Researcher: The target is 4-oxalocrotonate tautomerase from Marinomonas mediterranea: MPLVRIYVDQTRSDAETASLSNTLQECLVSDFNVPRDDQFHIIHKLDRTQRTINTSYAMPKGKQRSNDWILIEITGGKPRLKEMKARFYKVAATKISVALNIDPADIMFVLSHNHIEDWSFSHGDIATLPKEA

The starting nanobody, numbered sequentially, is: QVQLQESGGGLVQAGGSLRLSCAASGSISDGDVVGWYRQAPGKQREFVAISHLGKTVYAGSVKGRFTISRDNAKNTVYLQMNSLEPEDTAVYYCNVLTPKDDYWGQGTQVTVSA

In silico complex, binder last:
Amino acid sequence: MPLVRIYVDQTRSDAETASLSNTLQECLVSDFNVPRDDQFHIIHKLDRTQRTINTSYAMPKGKQRSNDWILIEITGGKPRLKEMKARFYKVAATKISVALNIDPADIMFVLSHNHIEDWSFSHGDIATLPKEA
Amino acid sequence: QVQLQESGGGLVQAGGSLRLSCAASGSISDGDVVGWYRQAPGKQREFVAISHLGKTVYAGSVKGRFTISRDNAKNTVYLQMNSLEPEDTAVYYCNVLTPKDDYWGQGTQVTVSA
Repeated sequence: MPLVRIYVDQTRSDAETASLSNTLQECLVSDFNVPRDDQFHIIHKLDRTQRTINTSYAMPKGKQRSNDWILIEITGGKPRLKEMKARFYKVAATKISVALNIDPADIMFVLSHNHIEDWSFSHGDIATLPKEA
Repeated sequence: QVQLQESGGGLVQAGGSLRLSCAASGSISDGDVVGWYRQAPGKQREFVAISHLGKTVYAGSVKGRFTISRDNAKNTVYLQMNSLEPEDTAVYYCNVLTPKDDYWGQGTQVTVSA
């Protein structure tokens, strides 16, 4: 069910964004029980005029976001437990940081959810919950 | 349940070296994420080094001076700390992130004197 929007600096290569997308999907599969084929990721490569970010807000004292800042927006079809979300953020940020060789401080998540009936995957049909979702 | 125990901390002069060890009570595999974090007095815990699937990432302040490694046969994670600076003074924590859980050690104190 998740629709994912991934915002990265314009200097990221296609190979790097593919690695990010696939790493994130592995985390969605393992921690959110998302089916493997349920991968709908949109990559946005932004130049500096397309974003205004604060480098210190909600950061540990003395830590700052860099030009490597990544925003990952996820819209899911159902609510998830706080503990599941906390683990997902930790796992995904850590694995992406290693995969892209970036500080995990630069990885930001926003997770929202709606209901399965708010989705239509094709043909104007209302979505139904997959057996394993 | 995996338990982690850090060792190898202590007092060292600037320019010196220390090697931290983290013994795990259970198996560590290459698919597990291992890492070192540190917390100085009055500051939040910060990332130092992370390793996963043969790749590593380091905090900018320690890059080139610190090396994370692991010996999965011994269920042990290491942090080699060279060219230590007073700013490296902190409690150092070992972390192992498995598919099911997030494990932390109790920490070991590293103090670097001028």

Modeller: Every structure and effect discussed here is a prediction, with no binding measurements behind it.

Researcher: What does histidine in place of the nanobody's Val57, in CDR2, do?

Modeller: Computed binding goes down. Valine rests against the target's Val98 and Asn101, where a helix gives way to a loop, while the mutant has no reliable docking position. A larger, polar ring may suit that spot poorly. The starting design remains the parent.

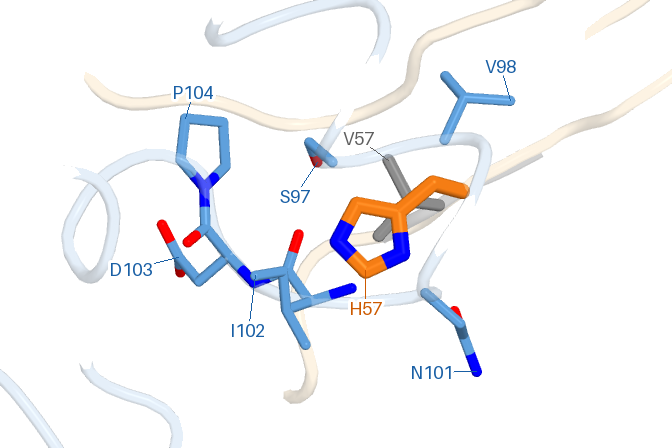
Histidine replacing Val57 near target Val98 and Asn101, with the old side chain gray, the new one orange and target residues blue. These views use one predicted model apiece and draw its polar contacts as dashes; the description keeps to bonds found in a majority of the models.

Researcher: And alanine in place of Val57, with tryptophan in place of Lys100 in CDR3?

Modeller: The pair is predicted to be deleterious, and the placement is again uncertain. Alanine offers target Val98 less hydrophobic surface, and tryptophan adds bulk where lysine only grazes target Arg87. Either could be responsible, and neither is kept.

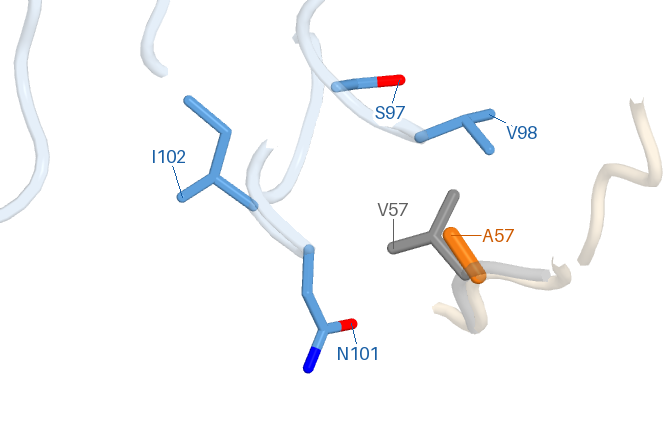
Alanine replacing Val57, overlaid on the parent's pose, near target Val98 and Asn101.

Researcher: What about tyrosine in place of Val57, plus isoleucine in place of Thr98 in CDR3?

Modeller: This mutant is predicted to diminish binding, so the parent stands. No clear complex emerges. Thr98 hydrogen-bonds to target Arg87 through its backbone, which isoleucine could also do. Tyrosine might crowd target Val98, but the two effects can't be separated.

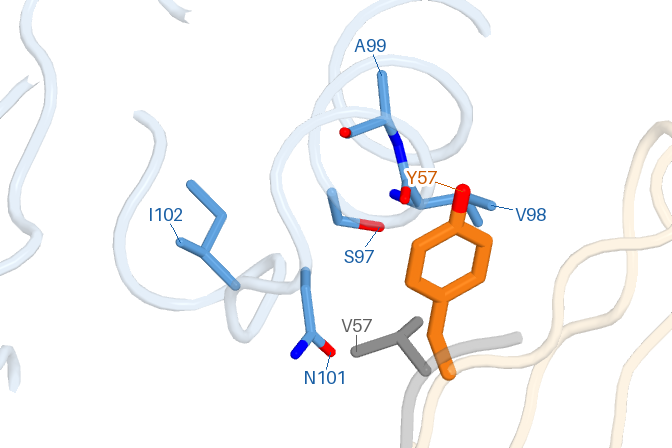
Tyrosine replacing Val57, overlaid on the parent's pose, near target Val98 and Asn101.

Researcher: Take tyrosine in place of Val33 in CDR1 and asparagine in place of Ile50 in CDR2.

Modeller: Computed binding goes up, making this the new parent. Valine lies against target Thr94 and Lys95, and tyrosine extends along that helix to Val98. Asparagine only brushes target Thr94 and Val98, where isoleucine sits snugly, so the ring may take over that role. Elsewhere, binder Lys55 meets target Val98 and binder Asn95 hydrogen-bonds to target Lys90. Binder Gln44 leaves target Pro60, and binder His52 leaves target Lys95. The credit belongs to the pair.

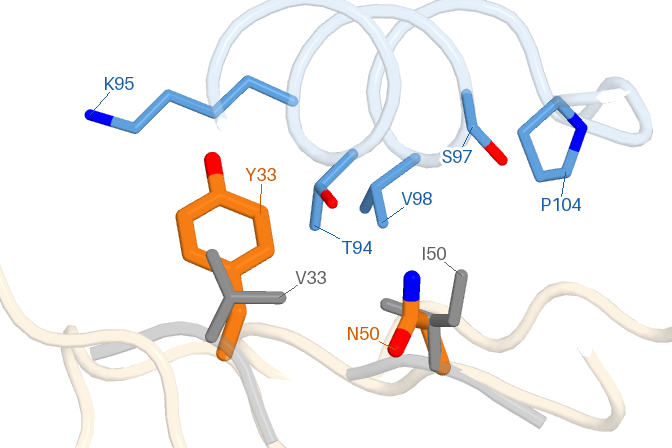
Tyrosine replacing Val33 and asparagine replacing Ile50, beside target Thr94, Lys95 and Val98.

Researcher: How does glutamate in place of Asn95, in CDR3, fare?

Modeller: Computed binding falls sharply, and the swap is dropped. Asparagine's hydrogen bond to target Lys90 gives way to an unresolved complex. Glutamate could in principle pair with that lysine, so the contacts don't explain the loss.

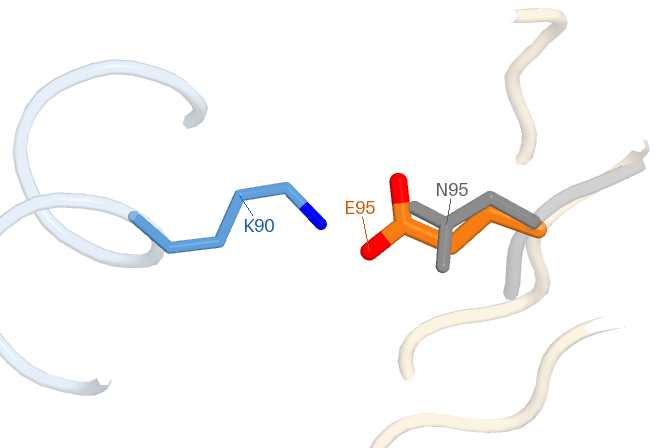
Glutamate replacing Asn95, overlaid on the parent's pose, near target Lys90.

Researcher: Suppose we have threonine in place of Leu97 and aspartate in place of Thr98, both in CDR3.

Modeller: That is predicted to be strongly deleterious, with no dependable placement, so the parent stays. Leucine covers target Val91 and Thr94, and the shorter, more polar threonine probably covers them less well. Aspartate may also disturb the backbone bond to target Arg87.

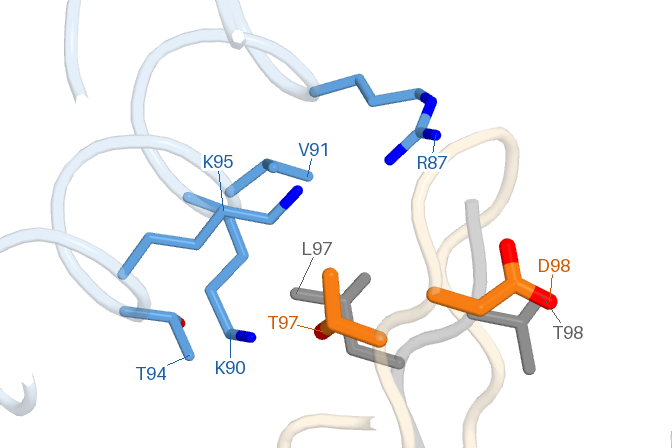
Threonine replacing Leu97 and aspartate replacing Thr98, near target Arg87, Val91 and Thr94.

Researcher: And glutamate in place of Thr98, with aspartate in place of Lys100?

Modeller: Together they are predicted to diminish binding and aren't kept. Glutamate retains the backbone bond to target Arg87, and aspartate, like lysine, hardly reaches that residue. Neither acid gains a salt bridge, though the contacts leave the decline itself unexplained.

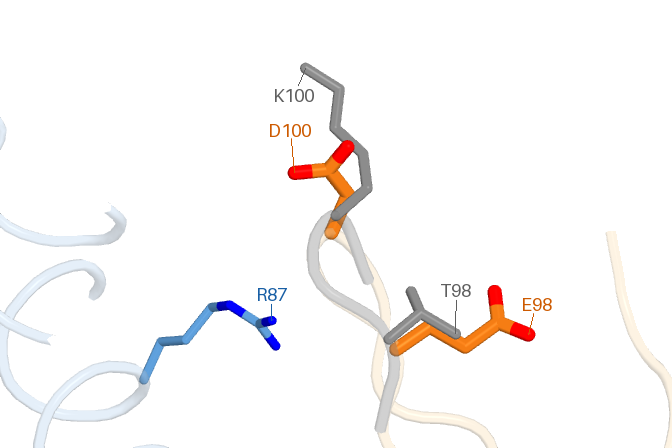
Glutamate replacing Thr98 and aspartate replacing Lys100, near target Arg87.

Researcher: What happens with serine in place of Thr56, in CDR2?

Modeller: The swap is predicted to be neutral, leaving the parent unchanged. Both small hydroxyl side chains only skim target Asn101. Binder Gln44 regains target Pro60 and binder Val57 settles against Asn101, with no evident payoff.

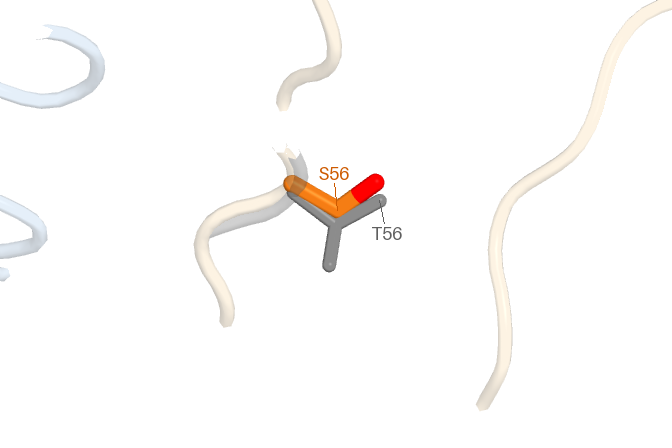
Serine replacing Thr56, with no target residue close enough to draw.

Researcher: What about tyrosine in place of Lys100?

Modeller: Computed binding drops steeply, and lysine stays. It has only a glancing contact with target Arg87, yet the mutant finds no convincing position. Lysine may help the loop's shape or charge balance, which contacts alone wouldn't reveal.

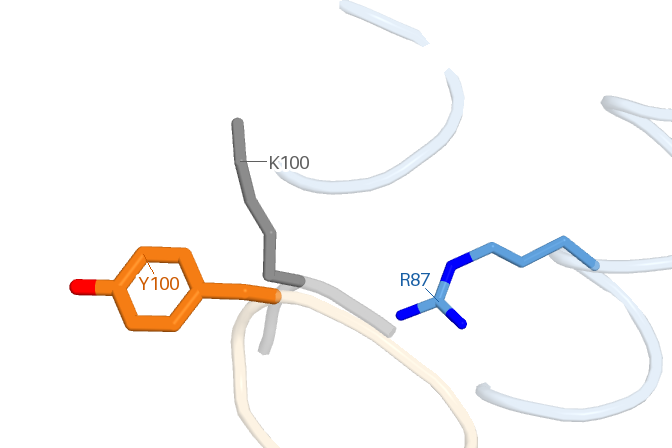
Tyrosine replacing Lys100, overlaid on the parent's pose, near target Arg87.

Researcher: Consider lysine in place of Tyr33 and tyrosine in place of Thr98.

Modeller: This mutant is predicted to diminish binding greatly and is set aside. Its docking is uncertain. Lysine removes the ring lying across target Thr94, Lys95 and Val98 and brings positive charge near Lys95. The bulky tyrosine could also unsettle CDR3 beside target Arg87.

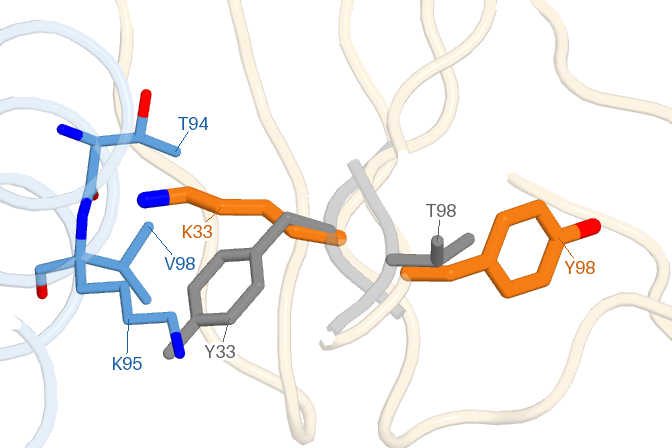
Lysine replacing Tyr33 and tyrosine replacing Thr98, overlaid on the parent's pose, with target Thr94, Lys95 and Val98.

Researcher: And lysine in place of Leu53 in CDR2, together with glutamate in place of Asn95?

Modeller: The combination is predicted to boost binding and becomes the parent. Glutamate turns the hydrogen bond with target Lys90 into a salt bridge, while binder Asp102 loses its own bridge to that lysine. Framework Tyr37 gains a hydrogen bond to the same lysine, and binder Val57 rests on target Asn101. Glutamate alone lowers computed binding in the same parent, so Lys53 matters here. Neither leucine nor lysine at 53 makes lasting contact with the target, so how it helps is unclear.

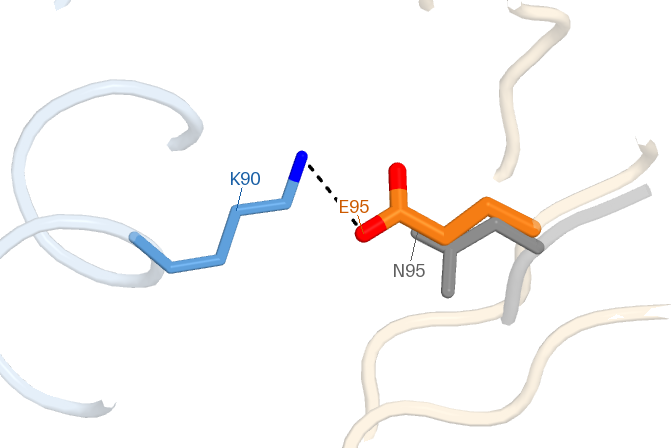
Glutamate replacing Asn95, beside target Lys90.

Researcher: What of phenylalanine in place of Tyr33, with serine in place of Thr98?

Modeller: The pair is predicted to be strongly deleterious, so the parent holds. Phenylalanine still covers target Thr94, Lys95 and Val98, and serine keeps the backbone bond to target Arg87. Tyrosine's hydroxyl or threonine's methyl may matter, but the contacts don't show why.

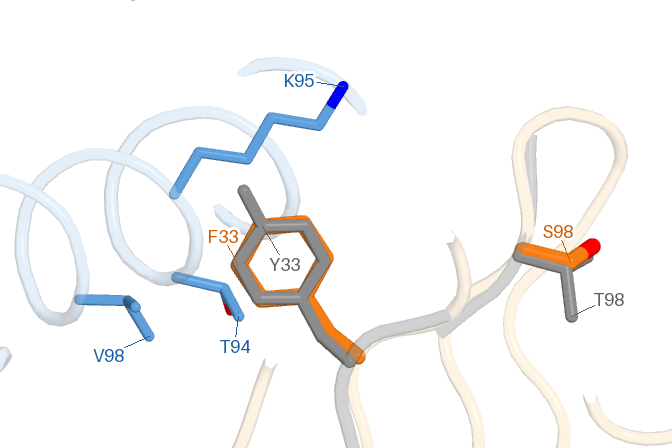
Phenylalanine replacing Tyr33 and serine replacing Thr98, with target Thr94, Lys95 and Val98.

Researcher: How about glycine in place of Asp30 in CDR1, and threonine in place of Val57?

Modeller: Computed binding goes far down, and both swaps are discarded. The nanobody docks differently: valine nestles against target Val98, Asn101 and Ile102, whereas threonine ends up faintly touching Arg87 and Val91. Position 30 has no persistent contact either way. A hydroxyl may spoil valine's hydrophobic fit, or glycine may loosen CDR1.

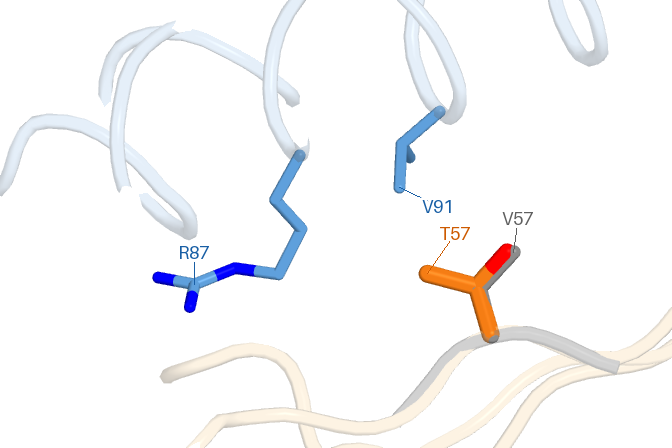
Threonine replacing Val57, with the old binder overlaid on the new pose, near target Arg87 and Val91.

Researcher: What does serine in place of Thr56 do in the current parent?

Modeller: Here it is predicted to be beneficial and is carried forward. Serine, like threonine, just grazes target Asn101, and binder Lys43 loses contact with target Lys61. Those changes don't account for the gain. Given the earlier neutral result, the effect seems to depend on the surrounding sequence.

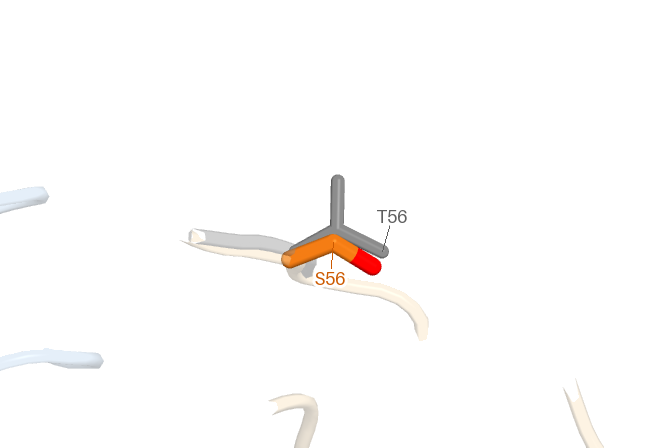
Serine replacing Thr56, with no target residue near enough to show.

Researcher: And aspartate in place of Tyr33, with asparagine in place of Lys100?

Modeller: Computed binding goes down heavily, and the parent is retained. The mutant has no trustworthy placement. Aspartate might attract target Lys95, but is too small to span Thr94 to Val98 as tyrosine does. Losing Lys100, at the fringe of target Arg87, may contribute too.

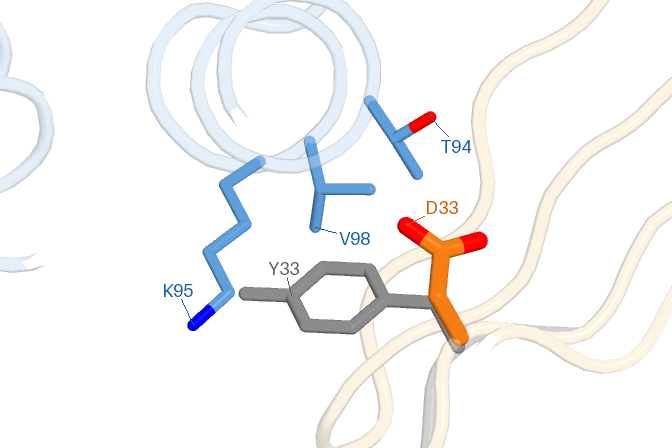
Aspartate replacing Tyr33, overlaid on the parent's pose, near target Thr94, Lys95 and Val98.

Researcher: Which design comes out best overall?

Modeller: The one carrying Tyr33, Asn50, Lys53, Ser56 and Glu95. Its computed binding is far above the start's, though its interface is predicted with only moderate confidence.

Its sequence is: QVQLQESGGGLVQAGGSLRLSCAASGSISDGDYVGWYRQAPGKQREFVANSHKGKSVYAGSVKGRFTISRDNAKNTVYLQMNSLEPEDTAVYYCEVLTPKDDYWGQGTQVTVSA

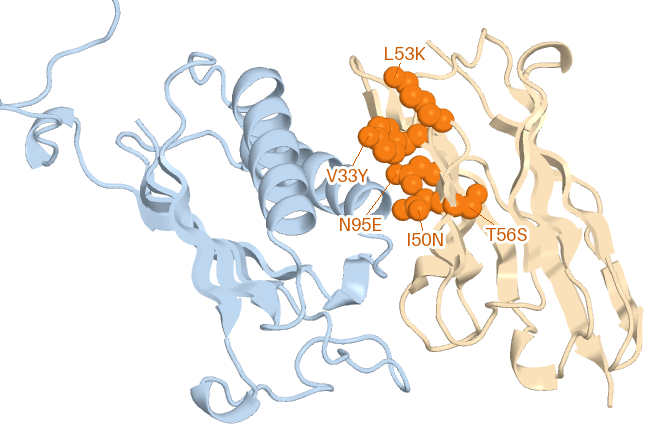
The final complex, target pale blue and binder pale orange, with side chains that differ from the start as orange spheres.

Researcher: So what does this target want from a binder?

Modeller: The predictions favor covering the target's helix from Arg87 to Val98 with ring and hydrophobic side chains: binder Tyr33 across Thr94, Lys95 and Val98, Leu97 on Val91 and Thr94, and His52 and Lys55 against Val98. Beyond the helix, binder Val57 fits target Asn101 and Ile102, while framework Phe47 meets target Asp103 and Pro104, and Gln44 meets target Pro60.

Polar partners complete the interface. Target Lys90 takes binder Tyr37's hydrogen bond and Glu95's negative charge, the latter favored only alongside Lys53. Target Ser97 hydrogen-bonds to binder Asn50, and target Arg87 to the backbone of binder Thr98 and Pro99.

The predictions disfavor replacing the binder's Val57 or Lys100. Every mutant altering its Tyr33, Leu97 or Thr98 also loses computed binding, though always with a second swap present. Acids added at binder positions 98 and 100 bring no predicted benefit, despite the nearby arginine.